A minibinder against an Hpt domain protein from Telluribacter

The target is an Hpt domain-containing protein from Telluribacter, possibly a single domain of it.

Target sequence: MVPIQFPDALDNTILQELYADDVNYATLMFELFLSEIVPQVYELKQVAEQQNWPLFRQISHKIKPTFGMVGITQMEHWFDKLEAAQDLQSATEIIDVVHTKLAQVLPVIHSAHTHLKSLQDEN

The site is largely helical. It offers the hydrophobic residues Leu18, Leu28, Met29, Leu32, Ile37 and Met69, the aromatic Tyr25, and the charged Glu17, Asp22, Lys62 and Glu76. A 65-residue binder meets it with its second and third helices.

Starting binder: SAEELRKEAEKLFAIVKKEKAKHPLGKYYEAMFDLLIEMKKSNPKNAKKYVFYANKVISRFAAAQ

Structure prediction before any mutation:
Amino acid sequence: MVPIQFPDALDNTILQELYADDVNYATLMFELFLSEIVPQVYELKQVAEQQNWPLFRQISHKIKPTFGMVGITQMEHWFDKLEAAQDLQSATEIIDVVHTKLAQVLPVIHSAHTHLKSLQDEN
Amino acid sequence: SAEELRKEAEKLFAIVKKEKAKHPLGKYYEAMFDLLIEMKKSNPKNAKKYVFYANKVISRFAAAQ
Repeated sequence: MVPIQFPDALDNTILQELYADDVNYATLMFELFLSEIVPQVYELKQVAEQQNWPLFRQISHKIKPTFGMVGITQMEHWFDKLEAAQDLQSATEIIDVVHTKLAQVLPVIHSAHTHLKSLQDEN
Repeated sequence: SAEELRKEAEKLFAIVKKEKAKHPLGKYYEAMFDLLIEMKKSNPKNAKKYVFYANKVISRFAAAQ
């Protein structure tokens, strides 16, 4: 049994626990993170601008644990701050930090997803 | 059948929600399960795939206990 190796920037201990050697499973979860979760992170700025605080907190709470799916659990700290935000200015400042950090790690997540797909194709 | 698989997953997931506080990664298993169930509802053409992986989430969480 050969464990999946993920880029060092991702938390391989968590990813090994969640996925072990199941390439198909890991590939699907990385794909869903990119296709379903990332757009919701970018939606948060519009929701904050609309001052829809119930929806803002709902989205922030829902997606906070999904960062573990791709091994970037440090993002949960920032989502704790988003859930605690009390006004538009503070929410926007934290969202801008989140967007910057997500943009920095997205190439790594895309690279991991591409590698997983290549492992699927080997057999 | 897809309905039988869905009922099995929901029954087992009730157990996962009750037990999640006992495992440090329980919140991640819950988030993955919830996402897969959401995908099944919004993508009925691929429902069997999403149910299959929802069951796998529960099986792996149970094994991690």

All structures and outcomes here come from computational prediction of the complex, with nothing measured in a laboratory. Each mutant is made from and compared with the reference, the best design so far.

1. M32A shortens a helix 2 methionine that touches target Leu18, Tyr19, Met29 and Met69. The mutation is predicted to be harmless, and the reference stays. Alanine reaches only target Met69, which suggests that the other contacts are dispensable.

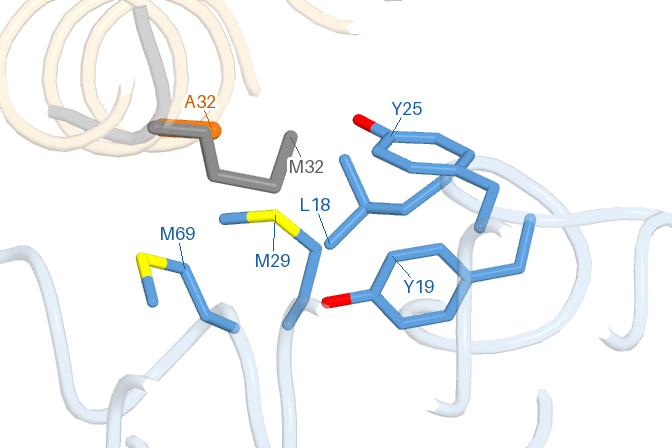
M32A with target Leu18, Tyr19, Tyr25, Met29 and Met69, showing the old side chain in gray, the new in orange and target residues in blue. These views use one predicted model apiece and draw its polar contacts as dashes; a bond that most other predictions lack is treated as absent in the text.

2. L25N/L36Q/M39R/Y50D replaces residues lying against target Glu17, Met29, Leu32 with Glu36, and Leu28, respectively. Computed binding goes down sharply. Binder Asn25 hydrogen-bonds to target Glu17, but binder Arg39 leaves target Glu36 and binder Asp50 has no lasting partner. Polar groups probably suit this largely hydrophobic surface poorly, though no mutation can be singled out.

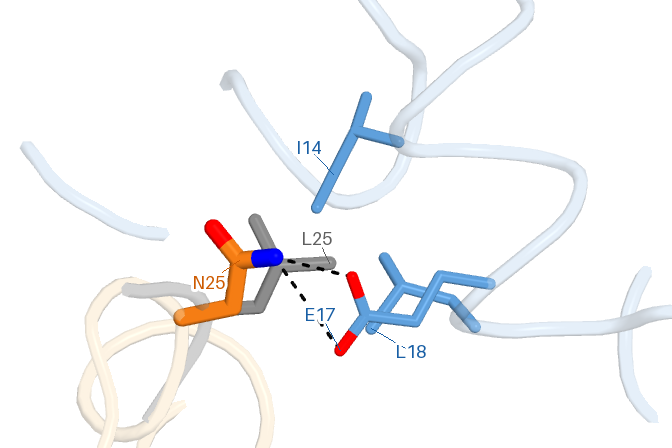
L25N with target Ile14, Glu17 and Leu18.

3. Y53S removes a helix 3 ring resting on target Asn24, Tyr25 and Leu28. Computed binding holds about level, and the reference is kept. Serine only grazes target Tyr25 and Leu28, so the ring appears to contribute little.

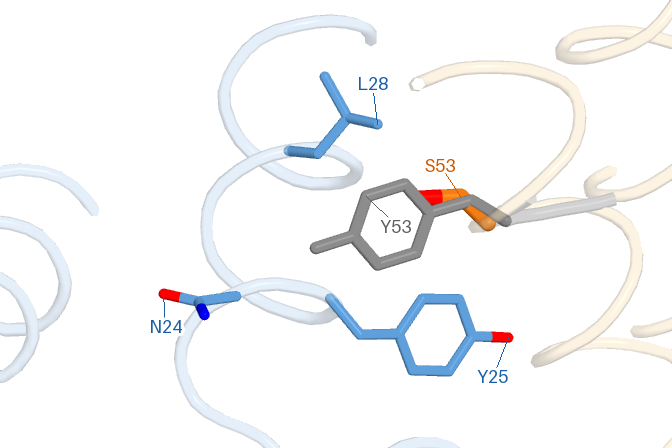
Y53S with target Asn24, Tyr25 and Leu28.

4. L25Y/K56R/V57T/F61L changes a leucine touching target Glu17, a lysine paired with target Asp22, a valine against target Tyr25, and a phenylalanine without a regular target contact. The set is predicted to be helpful and becomes the reference. Binder Tyr25 extends to target Ile14, binder Arg56 keeps the salt bridge, and binder Thr57 hydrogen-bonds to target Tyr25. Binder Leu61 stays off the interface. Wider packing and the new bond may both contribute, but their shares are unknown.

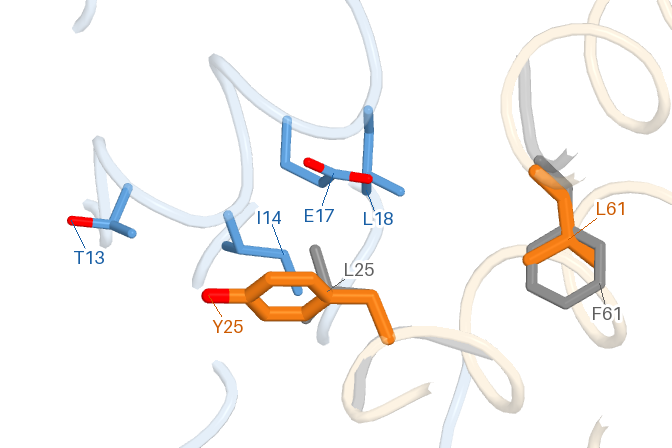
L25Y/F61L with target Thr13, Ile14, Glu17 and Leu18.

5. K27N/Y28F/L36V/R60K alters, in order, the residues supplying a salt bridge to target Glu76, a hydrogen bond to that glutamate, packing against target Met29, and hydrogen bonds to the backbone of target Glu17 and Leu18. The combination is predicted to be very harmful. The binder cannot be placed reliably, so the loss of polar anchors is only a possible explanation.

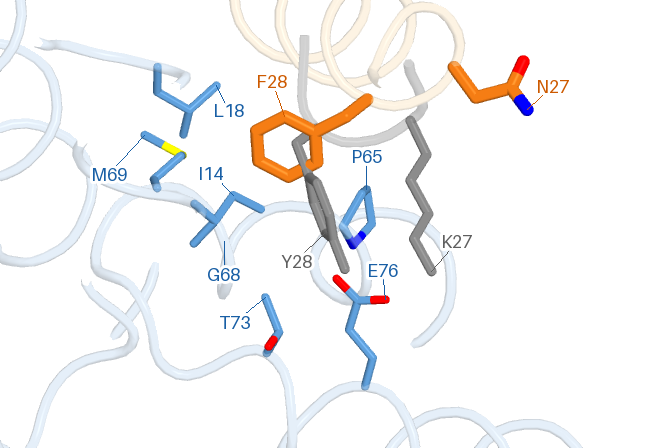
K27N/Y28F with target residues including Leu18, Pro65, Thr73 and Glu76.

6. Y29K replaces a helix 2 tyrosine that lies against target Glu17 and Leu18 and hydrogen-bonds to the glutamate's backbone and side chain. Computed binding goes down. Lysine forms a salt bridge with target Glu17 and still touches target Leu18, but the charge pair apparently cannot replace the ring and its hydroxyl.

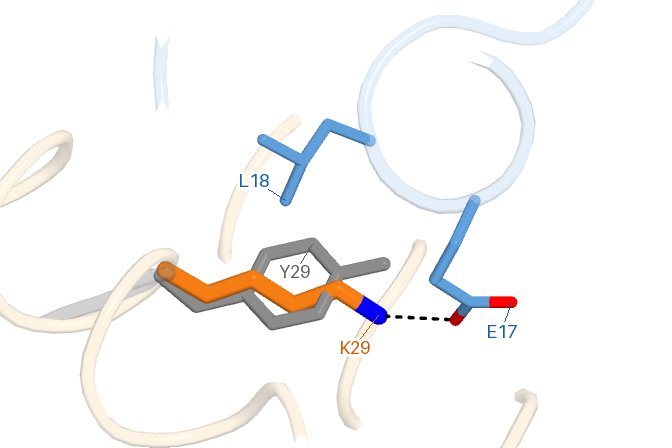
Y29K with target Glu17 and Leu18.

7. M39N puts an amide where a helix 2 methionine meets target Leu32 and Glu36. It is predicted to be harmful. Asparagine retains only the glutamate contact, probably being too short and polar to cover the leucine.

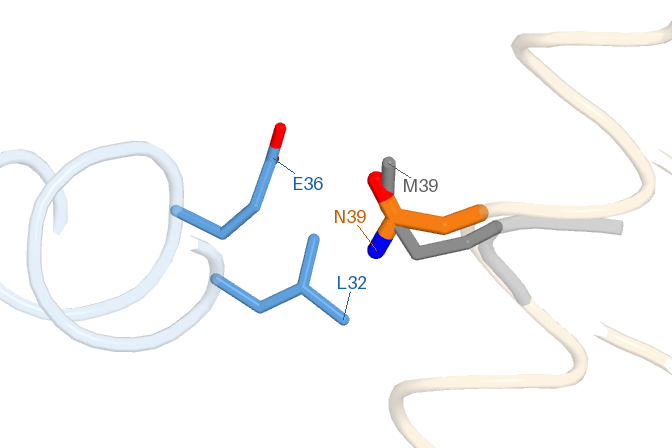
M39N with target Leu32 and Glu36.

8. Y25Q/Y28F/L36F/R60E changes the tyrosine over target Ile14 and Glu17, the tyrosine bonded to target Glu76, the leucine on target Met29, and the arginine holding the target backbone. Computed binding goes down steeply. Binder Phe36 gains packing, but binder Phe28 keeps only target Leu18 and Gly68, binder Glu60 disengages, and binder Tyr29 loses target Glu17. A disrupted hydrogen-bond network is a plausible cause, perhaps compounded by placing an acid near the target's acids.

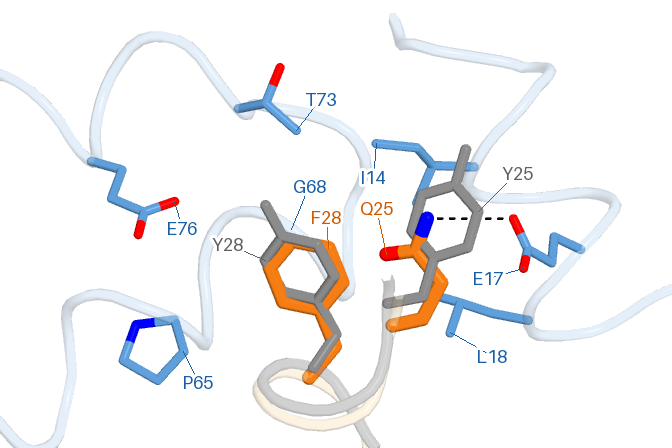
Y25Q/Y28F with target residues including Ile14, Glu17, Leu18 and Glu76.

9. M32Y introduces a ring where methionine now touches target Leu18, Tyr19, Tyr25, Met29 and Met69. This mutation is predicted to be harmful. Tyrosine hydrogen-bonds to the backbone of target Gly68 and Met69, yet binder Ala31 loses target Thr66 and binder Leu35 loses target Ile37. Since alanine is tolerated here, the likely trouble is rigid bulk displacing its neighbours.

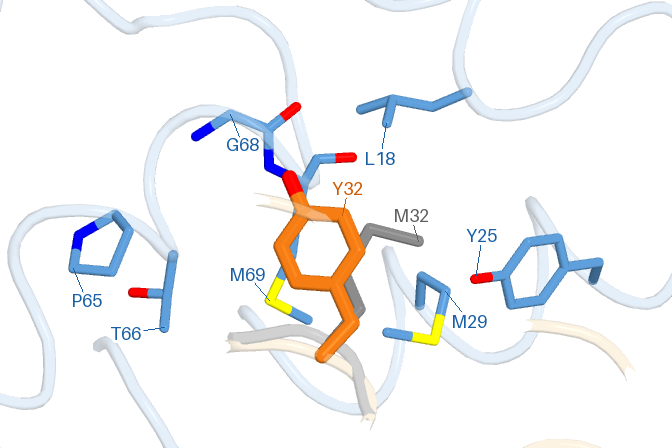
M32Y with target residues including Leu18, Met29, Thr66, Gly68 and Met69.

10. Y28F/A31E/L36M/Y50F alters the tyrosine bonded to target Glu76, an alanine against target Pro65 and Thr66, and residues touching target Met29 and Leu28. Computed binding goes far down. No dependable arrangement of the complex emerges. Crowding by the new glutamate and loss of the bond to target Glu76 are both candidate reasons.

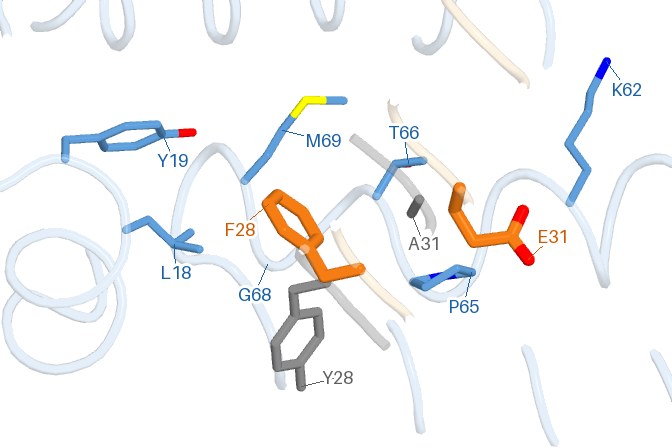
Y28F/A31E with target residues including Leu18, Lys62, Pro65 and Thr66.

11. K27R/L35E/L36Y/Y50Q replaces the lysine paired with target Glu76, a leucine among target Leu32, Ile37 and Met69, and the residues on target Met29 and Leu28. Together they are predicted to be very harmful. The binder's placement is uncertain, although burying a carboxylate among hydrophobic side chains would be expected to cost binding.

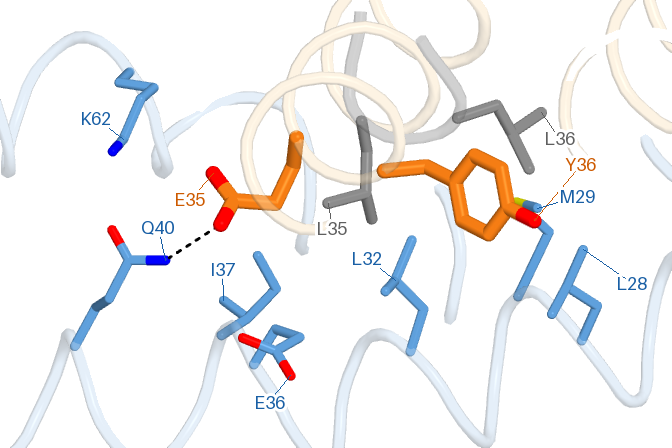
L35E/L36Y with target residues including Leu28, Met29, Leu32 and Ile37.

12. Y29M exchanges the tyrosine bonded to target Glu17 for a flexible nonpolar side chain. Computed binding goes down. Methionine touches only target Leu18. Taken with the lysine mutant, this suggests that the position depends on tyrosine's combination of packing and hydrogen bonding.

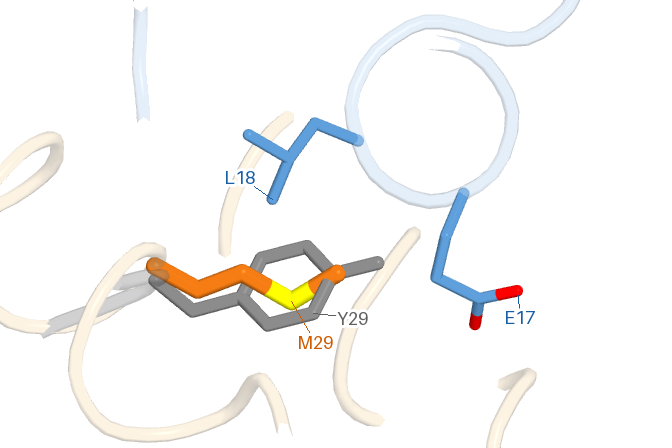
Y29M with target Glu17 and Leu18.

13. Y28F/Y53E/T57N/R60Y changes the tyrosine bonded to target Glu76 and three helix 3 residues around target Tyr25, including the backbone-binding arginine. The set is predicted to be strongly harmful. Binder Asn57 still bonds to target Tyr25, binder Tyr60 trades the backbone for target Asp22, and binder Phe28 loses target Pro65 and Glu76. The lost hydrogen bonds may matter most, but the mutations are not separated.

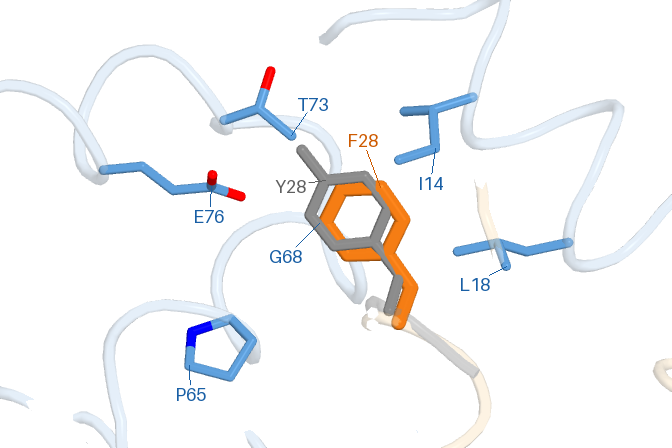
Y28F with target Ile14, Leu18, Pro65, Gly68, Thr73 and Glu76.

14. A31L/L35A/K49A/R60N enlarges the alanine on target Pro65 and Thr66. It also shortens the leucine among target Leu32, Ile37 and Met69, a lysine brushing target Leu28, and the backbone-binding arginine. Computed binding goes down markedly. With no trustworthy pose, a mixture of crowding and lost reach remains conjecture.

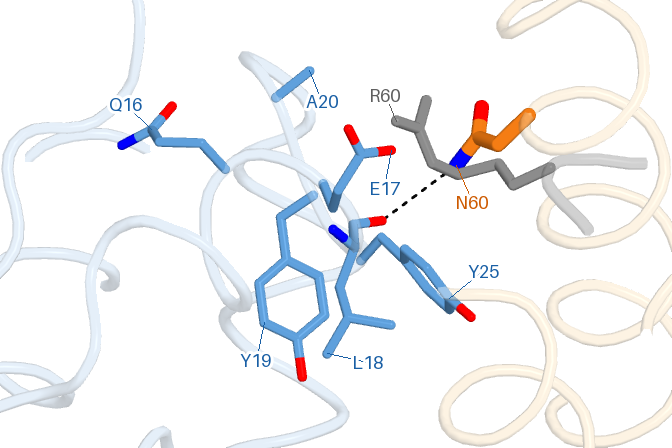
R60N with target residues including Glu17, Leu18 and Tyr25.

15. T57R lengthens the helix 3 residue that hydrogen-bonds to target Tyr25. It is predicted to be very harmful. Arginine bonds to the backbone of target Leu18 and lies against target Tyr19 and Tyr25, while binder Tyr29, Ala31 and Arg56 each lose packing. Accommodating the long side chain probably shifts the wider interface.

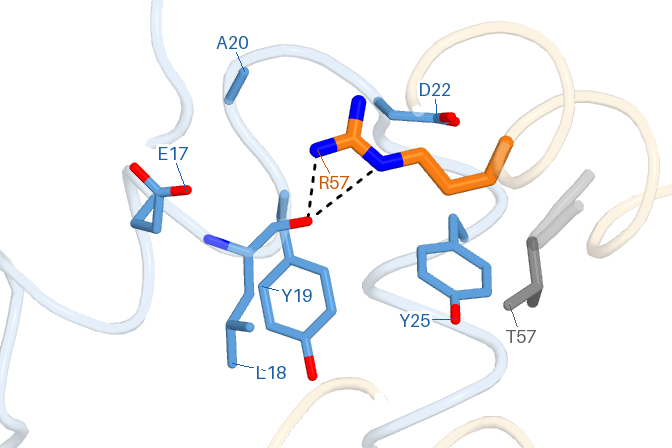
T57R, with the old binder laid onto the new pose, beside target residues including Leu18, Tyr19 and Tyr25.

16. R6I replaces a helix 1 arginine that makes no sustained contact with the target. Computed binding goes up, and this mutant becomes the reference. Isoleucine is also off the interface, and binder Tyr29 and Arg60 lose some packing, so the contacts do not explain the gain.

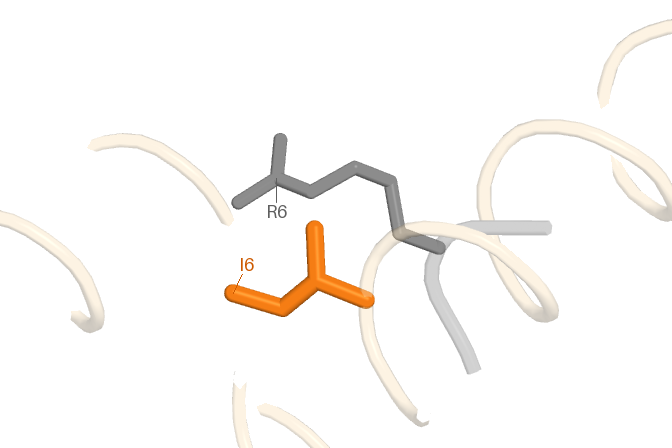
R6I, with the old binder laid onto the new pose and no target residue near enough to draw.

17. T57G removes the side chain bonded to target Tyr25. The mutation is predicted to be harmless but is not carried forward. Glycine scarcely reaches that tyrosine, suggesting that avoiding bulk matters more here than keeping the hydrogen bond.

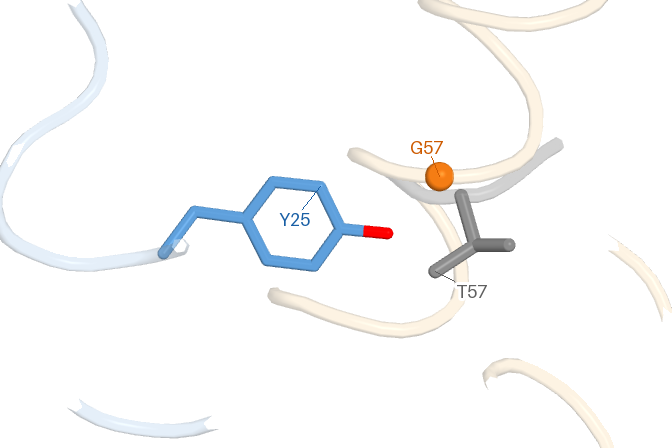
T57G with target Tyr25.

The best design overall is mutant 16, which carries R6I/L25Y/K56R/V57T/F61L. Its computed binding exceeds that of the start, and its interface is confidently predicted.

Final binder: SAEELIKEAEKLFAIVKKEKAKHPYGKYYEAMFDLLIEMKKSNPKNAKKYVFYANRTISRLAAAQ

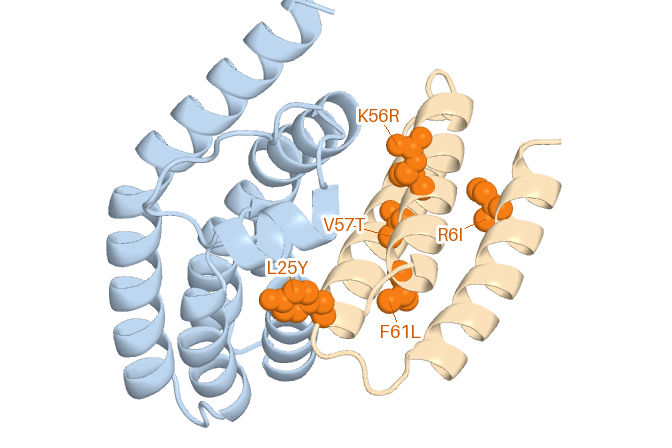
The final complex, with the target in pale blue, the binder in pale orange and side chains that differ from the start as orange spheres.

For this target, the predictions most directly favor binder Tyr29, bonded to target Glu17, and a long nonpolar side chain such as binder Met39, covering target Leu32. They also favor keeping binder Tyr28 for target Glu76, binder Arg60 for the target backbone, a small binder Ala31, and binder Leu35, Leu36 and Tyr50 on the hydrophobic surface, although that evidence comes only from combined mutations. Binder Tyr25, Arg56, Thr57 and Leu61 are favored as a group, and binder Ile6 on its own.

Binder positions 32, 53 and 57 each tolerate a small side chain. The predictions argue against tyrosine at binder position 32, arginine at 57, and polar replacements facing target Leu32. A new hydrogen bond or salt bridge is not expected to help if it costs the surrounding fit.